An arginine stands on a helix at this binding site, offering a long, greasy stem to pack against and a charged tip for hydrogen bonds. It belongs to our target, a bacterial rubrerythrin diiron-binding domain-containing protein, and our starting point is a 68-residue helical minibinder.

Target sequence: MTLEEAIKMALEYETKVRDTYVEAAKNASDDTGGRIFKVLGEEEQGHIDYLKNRLDEWQKTGKITTEKLETVVPPKKAIEEGVKKLDQEMSRSDYGSEMEMLRKALELEIETSNFYQRMVDEMGDHGKMFEHFMKIEEGHKAIVQAEIDYLNNTGYFFDFQEFSMESPIE

Starting binder: SIEDLSAEELLELAEDVAEDPDASEAAMRRVFRLAKRKLLDADFDDARKYIQVMFTIVMAYRERRRRQ

Co-folded model of the target and the binder:
Amino acid sequence: MTLEEAIKMALEYETKVRDTYVEAAKNASDDTGGRIFKVLGEEEQGHIDYLKNRLDEWQKTGKITTEKLETVVPPKKAIEEGVKKLDQEMSRSDYGSEMEMLRKALELEIETSNFYQRMVDEMGDHGKMFEHFMKIEEGHKAIVQAEIDYLNNTGYFFDFQEFSMESPIE
Amino acid sequence: SIEDLSAEELLELAEDVAEDPDASEAAMRRVFRLAKRKLLDADFDDARKYIQVMFTIVMAYRERRRRQ
């Protein structure tokens, strides 16, 4: 796979993930969840814009430059612990529209992360760019999985019930 | 006053609270609720930090409950 082909495939994955978060924001059951999905979608749009710029640079010059992207991803330590606990087998379930969108987003994040891992392995010096995206998508996976886990057991992570129902005066 | 903290300062506080084994549940709750409230109207850069605050606190809270 050429670098140009890899960037074009990355754009396809990022577009699918962005579209899923945009749809999830529209279907969110509360304002906090809707805002979080919107922010995740905006982050994926930033990835799309970055990759488009890198593709244009490559096509015009035969070189690419890399820059760090900021992310909603938690600190590295928290990601590693969350990912280890969330990498276990997950089954599909027919919960409401929001749960369906979360599980679709999770599947797309897994596919995107796997694609980036393959590009890290195959692309030599350019693998660092794909490694950065892989880590970001692993972080998105952890956020989505955490919400799925809370929906199944105790309520929404995005509106963590133990903290949200307390009196304003404490 | 934590109400006046920037998004970056609140994230630093959240990390300190999460790592402190003596931090109270009330402290965790205050930090989480503040980030949640500020998230709704924040610009994109600050919204990212408030989401990080919320996730950091919830994961620390979950970890403490599991150890009990």
């Amino acid at each position: 796979m050429t670098l140009e082909e890899a960037i074009k495939m990355a754009l396809e994955y990022e577009t699918k993930v962005r579209d899923t978060y945009v749809e999830a924001a529209k279907n969110a059951s509360d304002d906090t969840g809707g805002r979080i999905f919107k922010v995740l979608g905006e982050e994926e749009q930033g990835h799309i814009d970055y990759l488009k710029n890198r593709l244009d640079e490559w096509q015009k010059t035969g070189k690419i430059t890399t820059e760090k992207l900021e992310t909603v991803v938690p600190p590295k330590k928290a990601i590693e612990e969350g990912v280890k606990k969330l990498d276990q087998e997950m089954s599909r379930s027919d919960y409401g529209s929001e749960m369906e969108m979360l599980r679709k987003a999770l599947e797309l994040e897994i596919e995107t992360s796997n694609f980036y891992q393959r590009m890290v392995d195959e692309m030599g010096d350019h693998g660092k760019m794909f490694e950065h995206f892989m880590k970001i998508e692993e972080g998105h996976k952890a956020i989505v999985q955490a919400e799925i886990d809370y929906l199944n057991n105790t309520g929404y992570f995005f509106d963590f019930q133990e903290f949200s129902m307390e009196s304003p005066i404490e | 006053s934590i109400e006046d903290l920037s998004a970056e300062e609140l994230l630093e506080l959240a990390e300190d609270v999460a790592e402190d084994p003596d931090a109270s549940e009330a402290a965790m709750r205050r930090v989480f609720r503040l980030a949640k409230r500020k998230l709704l109207d924040a610009d994109f850069d600050d919204a990212r930090k408030y989401i990080q605050v919320m996730f950091t606190i919830v994961m620390a809270y979950r970890e403490r409950r599991r150890r009990q």

Every structure and binding effect here comes from computation, not from experiment. Each step mutates the baseline, the best binder so far, and mutations are kept only where noted.

## Step 1: positions 44, 47, 48

Binder Phe44 packs against target Val39, Glu42 and Glu43, Ala47 grazes target Arg35 and Val39, and Arg48 rests on target Val72. Is there a binding penalty for changing phenylalanine 44 to lysine, alanine 47 to aspartate and arginine 48 to tyrosine?

Prediction: yes, a penalty. No reliable pose emerges. Two new charges beside a valine may be unwelcome.

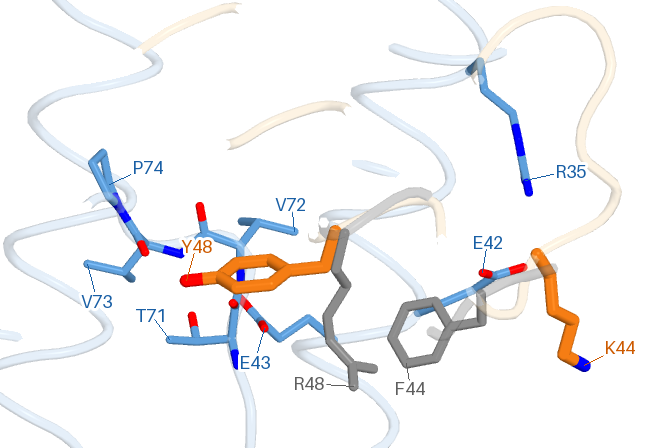
Tyr48 and Lys44 overlaid on the baseline pose near target Glu43 and Val72, with old side chains gray, new ones orange and target residues blue. Only one of the repeated predictions is pictured each time, with dashes for its possible hydrogen bonds; some don't hold up in repeat predictions, and the text doesn't count them.

## Step 2: positions 48, 51, 52

Arginine 48 goes to leucine, isoleucine 51 to glutamine and glutamine 52 to tyrosine. The originals touch target Val72, Ile36 and Val39, and Val73 respectively, the last through a backbone hydrogen bond. Is this a stronger binder or a weaker one?

Prediction: a weaker one. Its placement is uncertain, perhaps because a polar amide suits the greasy patch at position 51 poorly.

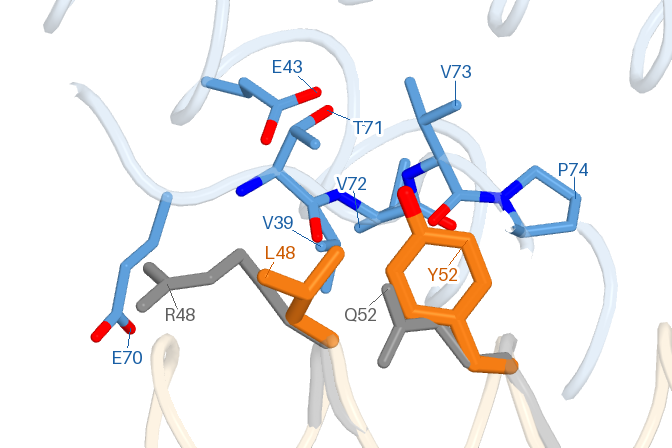
Leu48 and Tyr52 overlaid near target Val72 and Val73.

## Step 3: positions 15, 45, 58

Binder Val58 packs against target Tyr150, Phe157 and Phe160, while Glu15 and Asp45 have no lasting contacts. After glutamate 15 to leucine, aspartate 45 to serine and valine 58 to glycine, how well does it bind?

Prediction: probably less well, with no dependable pose. Glycine is a plausible culprit, since it removes packing and loosens helices.

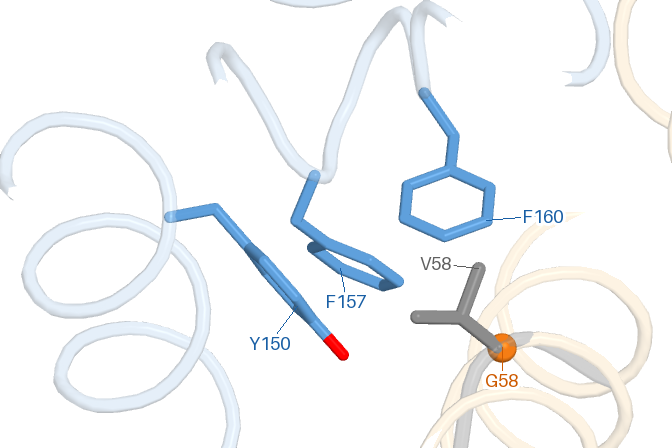
Gly58 overlaid near target Tyr150, Phe157 and Phe160.

## Step 4: position 39

Binder Leu39 packs on target Arg35 and Ile36, and its backbone hydrogen-bonds to that arginine. Any penalty from leucine 39 to threonine?

Prediction: yes, and the docking becomes uncertain. Short, branched threonine probably cannot reproduce leucine's fit.

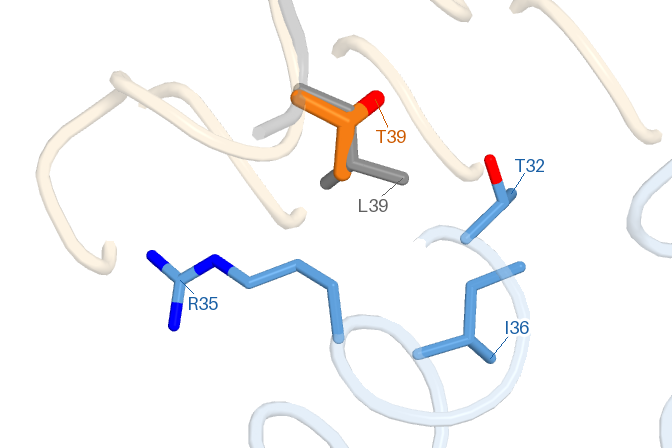
Thr39 overlaid near target Arg35 and Ile36.

## Step 5: positions 28, 44, 48

Methionine 28 goes to isoleucine, phenylalanine 44 to methionine and arginine 48 to proline. Binder Met28 has no steady partner, Phe44 covers target Val39, Glu42 and Glu43, and Arg48 meets target Val72. Stronger or weaker?

Prediction: weaker, without a trustworthy pose. Proline may disturb the binder's third helix, though it is not tested alone.

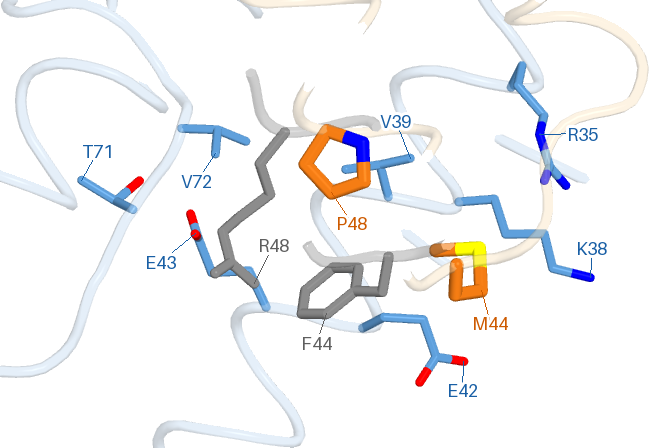
Met44 and Pro48 with target Val39, Glu43 and Val72.

## Step 6: positions 29, 39, 51

Binder Arg29 touches target Phe163 and forms a salt bridge with Glu166, Leu39 holds target Arg35 and Ile36, and Ile51 meets target Ile36 and Val39. How does it bind after arginine 29 to lysine, leucine 39 to glutamine and isoleucine 51 to valine?

Prediction: probably less well. No pose is convincing, and losing Leu39 again is one possible cause.

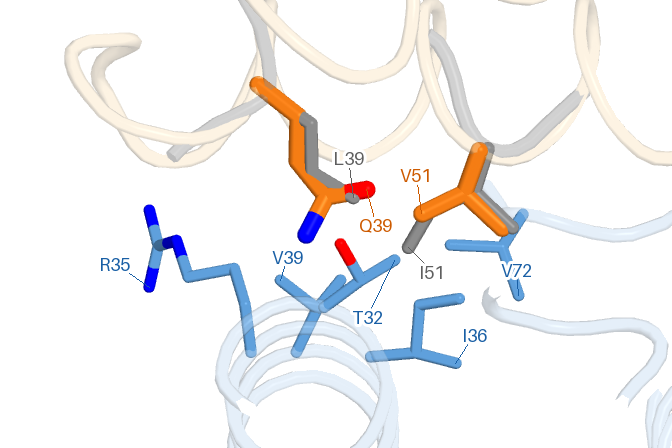
Gln39 and Val51 overlaid near target Arg35, Ile36 and Val39.

## Step 7: positions 47, 48, 55

Binder Phe55 sits among target Pro74, Ala142, Ile143 and Phe157, Ala47 skims target Arg35 and Val39, and Arg48 touches target Val72. Any penalty from alanine 47 to glycine, arginine 48 to glutamine and phenylalanine 55 to leucine?

Prediction: yes. The complex is poorly defined. Leucine may underfill the ring's space, or glycine may weaken the helix.

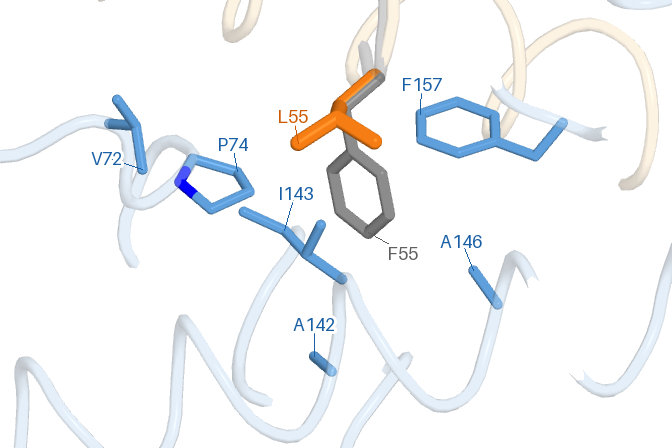
Leu55 overlaid near target Pro74, Ile143 and Phe157.

## Step 8: position 42

Binder Ala42, in a loop, hydrogen-bonds through its backbone to target Arg35. Does alanine 42 to glycine make a stronger binder or a weaker one?

Prediction: a weaker one, with no settled pose. Glycine has the same backbone atoms, so extra flexibility is the likely problem.

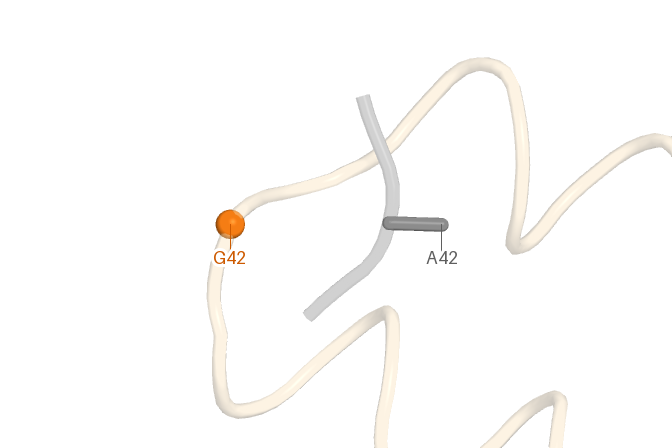
Gly42 overlaid on the baseline pose, with no target residue close enough to draw.

## Step 9: positions 40, 55, 61

Binder Leu40 touches target Asp31, Phe55 lies by target Pro74 and Ile143, and Tyr61 packs on target Phe160 and Phe163. How does it bind after leucine 40 to phenylalanine, phenylalanine 55 to isoleucine and tyrosine 61 to methionine?

Prediction: probably less well, and its position is unresolved. Removing two aromatic rings from hydrophobic contacts could explain it.

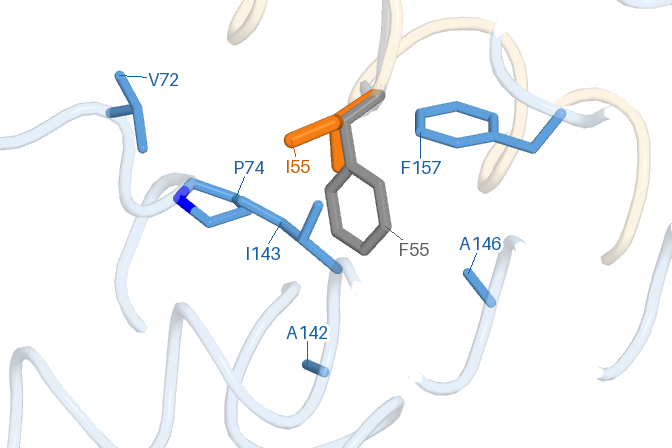
Ile55 overlaid near target Pro74, Ile143 and Phe157.

## Step 10: position 43

Binder Asp43, another loop residue, only brushes target Arg35. Any penalty from aspartate 43 to leucine?

Prediction: yes, with no clear docking. So faint a contact explains little, though aspartate may stabilize the start of the next helix.

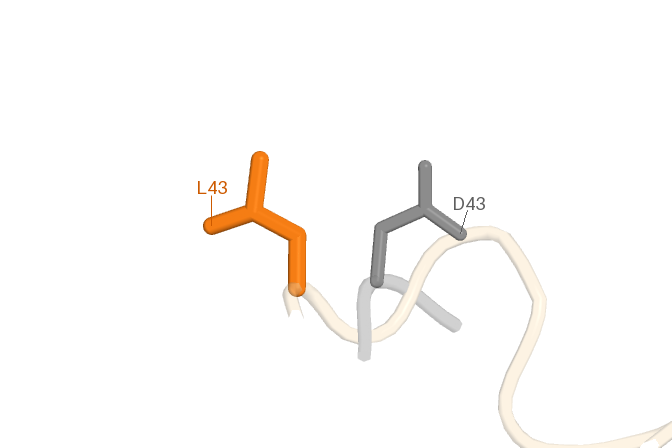
Leu43 overlaid on the baseline pose, with no target residue close enough to draw.

## Step 11: position 59

Binder Met59 makes no consistent contact with the target. Is the methionine 59 to phenylalanine variant stronger or weaker?

Prediction: much stronger, and it becomes the baseline. The ring packs against target Pro74, Lys77, Ala142 and Ile143. Binder Phe55 gives up target Ala142 and Phe157, and Phe44 gives up target Glu43. A rigid ring apparently fills a largely hydrophobic space that flexible methionine leaves unused.

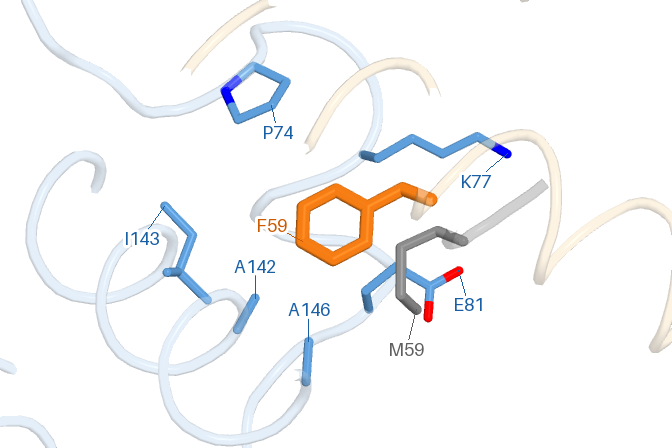
Phe59 with target Pro74, Lys77, Ala142 and Ile143.

## Step 12: positions 25, 42, 55

Binder Glu25 has no regular partner, Ala42 bonds to target Arg35, and Phe55 now touches target Pro74, Ile143 and Phe158. How does it bind after glutamate 25 to glutamine, alanine 42 to serine and phenylalanine 55 to isoleucine?

Prediction: probably far less well. The pose is unreliable, as with every earlier replacement of Ala42 or Phe55, so either could be responsible.

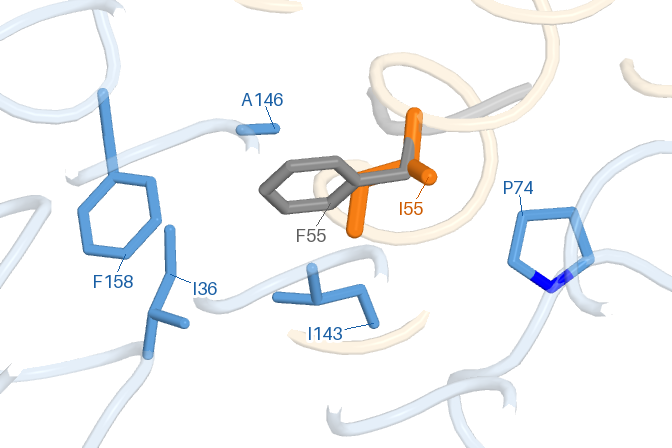
Ile55 overlaid near target Pro74, Ile143 and Phe158.

## Step 13: positions 15, 19, 38

None of these binder positions holds a steady contact. Any penalty from glutamate 15 to leucine, glutamate 19 to arginine and lysine 38 to leucine?

Prediction: none, and no bonus either. Leu15 reaches target Pro75, Phe59 adds target Ile79, and Gln52 hydrogen-bonds to the target's Val73 backbone. Extra contacts need not add up to a gain.

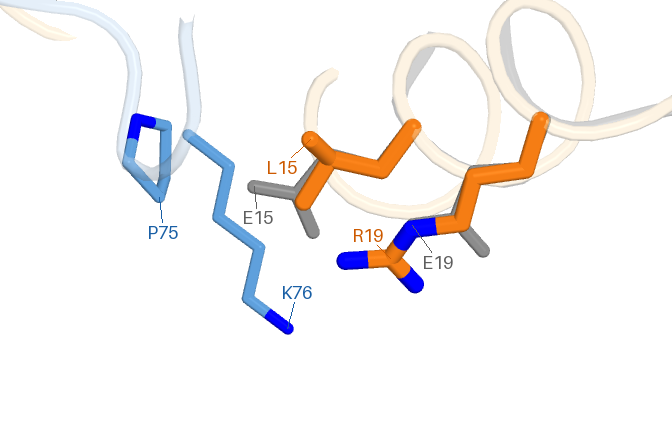
Leu15 and Arg19 with target Pro75 and Lys76.

## Step 14: positions 29, 48, 52

Arginine 29 goes to glutamate, arginine 48 to glutamine and glutamine 52 to arginine. In the baseline, the binder's two arginines form salt bridges with target Glu166 and Glu70 respectively, and Gln52 rests on target Val72. Stronger or weaker?

Prediction: stronger, so all three are kept. Gln48 hydrogen-bonds to target Glu43 and the Glu70 backbone, Arg52 lies along target Val72 and Val73, and Glu29 just grazes target Phe160. Phe59 also reaches target Ile79. The new bonds may outweigh the lost salt bridges, but the credit cannot be divided.

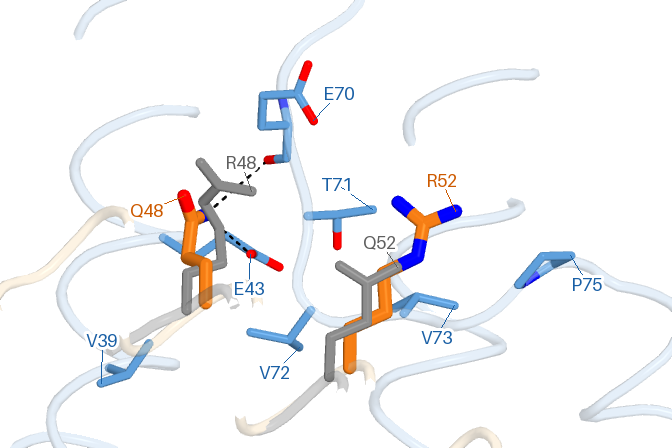
Gln48 and Arg52 with target Glu43, Glu70, Val72 and Val73.

## Step 15: positions 19, 29, 67

Binder Glu29 skims target Phe160, while Glu19 and Arg67 have no stable contacts. How does it bind after glutamate 19 to aspartate, glutamate 29 to aspartate and arginine 67 to tyrosine?

Prediction: probably about as well as before. Asp19 brushes target Lys77 and Asp29 brushes target Phe160, contacts likely too faint to matter.

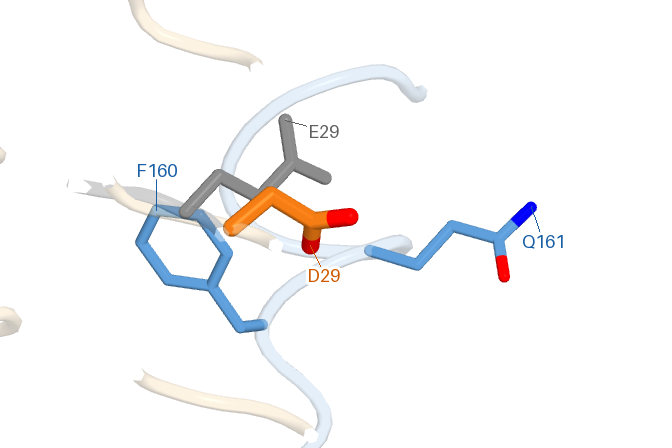
Asp29 with target Phe160 and Gln161.

## Step 16: positions 38, 51, 64

Binder Ile51 packs on target Ile36, Val39 and Val72, while Lys38 and Arg64 lack steady partners. Any penalty from lysine 38 to arginine, isoleucine 51 to valine and arginine 64 to alanine?

Prediction: none; it's a bonus, and all three join the baseline. Val51 keeps the same partners, Gln48 adds target Thr71 and Phe59 adds target Ala146. Valine may let the helix settle closer, although its appearance in step 6 cautions against crediting it alone.

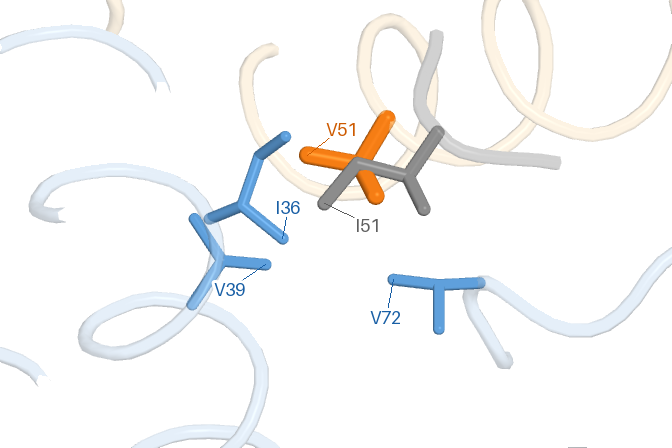
Val51 with target Ile36, Val39 and Val72.

## Step 17: position 48

Binder Gln48 hydrogen-bonds to target Glu43 and the Glu70 backbone, and packs along target Glu70, Thr71 and Val72. Does glutamine 48 to methionine give a stronger binder or a weaker one?

Prediction: a much weaker one. Methionine keeps the packing but loses both bonds. Phe59 slips off target Ile79 and Ala146, though Phe32 gains target Asp159. With similar size and different chemistry, this swap suggests that the amide anchors the helix.

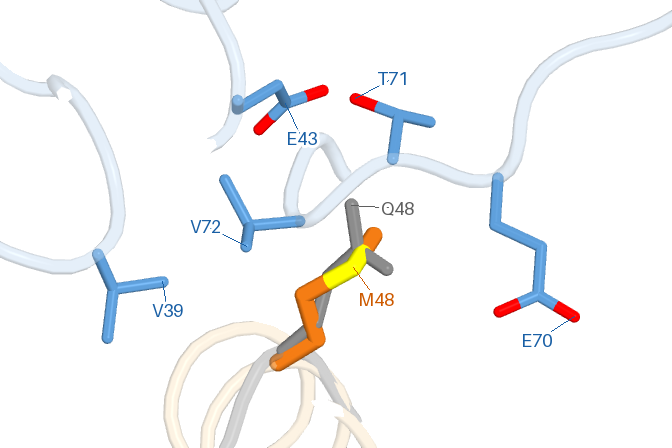
Met48 with target Glu43, Glu70, Thr71 and Val72.

## Step 18: positions 44, 58, 62

Binder Phe44 packs on target Glu42 and Glu43, Val58 meets target Phe158, and Arg62 grazes target Gly82, Ala146 and Asp149. How does it bind after phenylalanine 44 to proline, valine 58 to isoleucine and arginine 62 to phenylalanine?

Prediction: probably less well. Ile58 shifts to target Asp159 and Phe160, Phe62 packs on target Ala146 and Tyr150, and binder Arg33 and Arg52 gain hydrogen bonds to the target backbone. However, Pro44 only skims target Arg35 and Gln48 loses its bond to target Glu43, which may cost more.

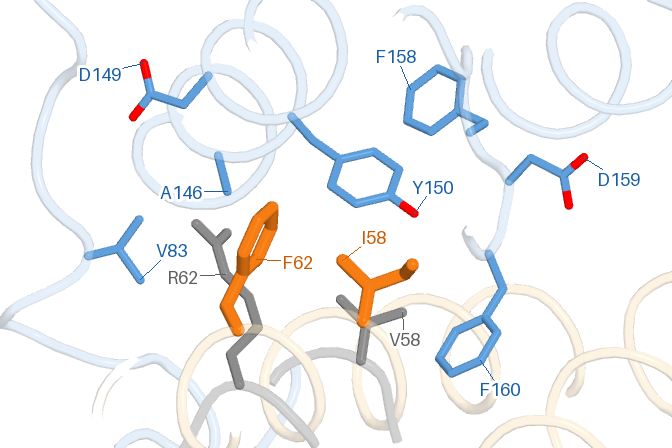
Phe62 and Ile58 with target Ala146, Tyr150 and Phe160.

## Step 19: positions 25, 39, 44

Binder Glu25 now touches target Phe163, Leu39 rests on target Arg35, and Phe44 covers target Glu42 and Glu43. Any penalty from glutamate 25 to leucine, leucine 39 to phenylalanine and phenylalanine 44 to isoleucine?

Prediction: yes, a large one, with no credible pose. Every variant altering Leu39 or Phe44 scores below its baseline, suggesting that shape matters here as well as greasiness.

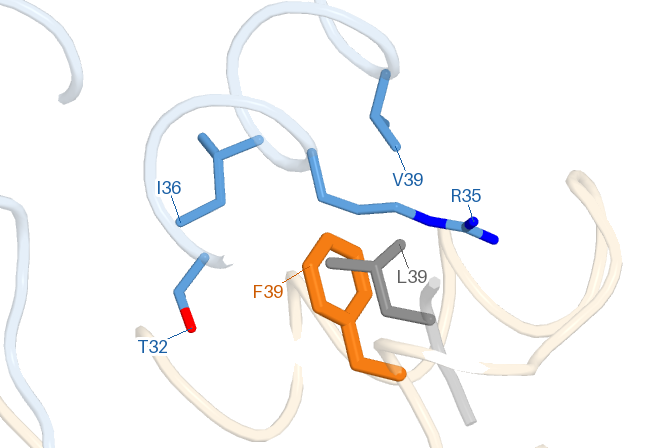
Phe39 overlaid near target Arg35 and Ile36.

## What this target wants

The best design is the baseline from step 16, carrying Glu29, Arg38, Gln48, Val51, Arg52, Phe59 and Ala64. It has a confidently modelled interface and is predicted to bind far better than the start.

Final binder: SIEDLSAEELLELAEDVAEDPDASEAAMERVFRLAKRRLLDADFDDAQKYVRVMFTIVFAYREARRRQ

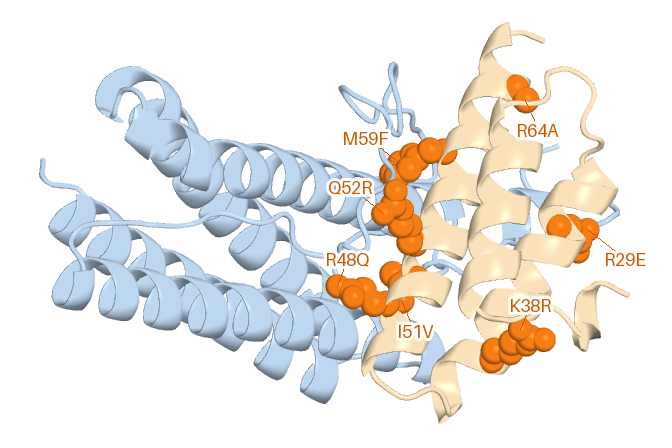
The final complex, with the target pale blue, the binder pale orange and side chains that differ from the start as orange spheres.

The predictions favor a hydrophobic core with a polar anchor beside it. The clearest preferences are phenylalanine at binder position 59, against target Pro74, Ile79, Ile143 and Ala146, and glutamine at 48, bonding to target Glu43 and the Glu70 backbone. Around target Arg35, they favor retaining binder Leu39 and the loop's Ala42 and Asp43.

Evidence from grouped mutations is less direct. It supports rings at binder positions 44 and 55, and compact hydrophobic side chains at 51 and 58. In the final model, binder Phe32 and Tyr61 also cover target Phe160 and Phe163, and Lys36 pairs with target Asp159.

The predictions argue against shrinking the aromatic contacts, putting glycine or proline into the interface, and trading the polar anchor for a greasy side chain of similar size.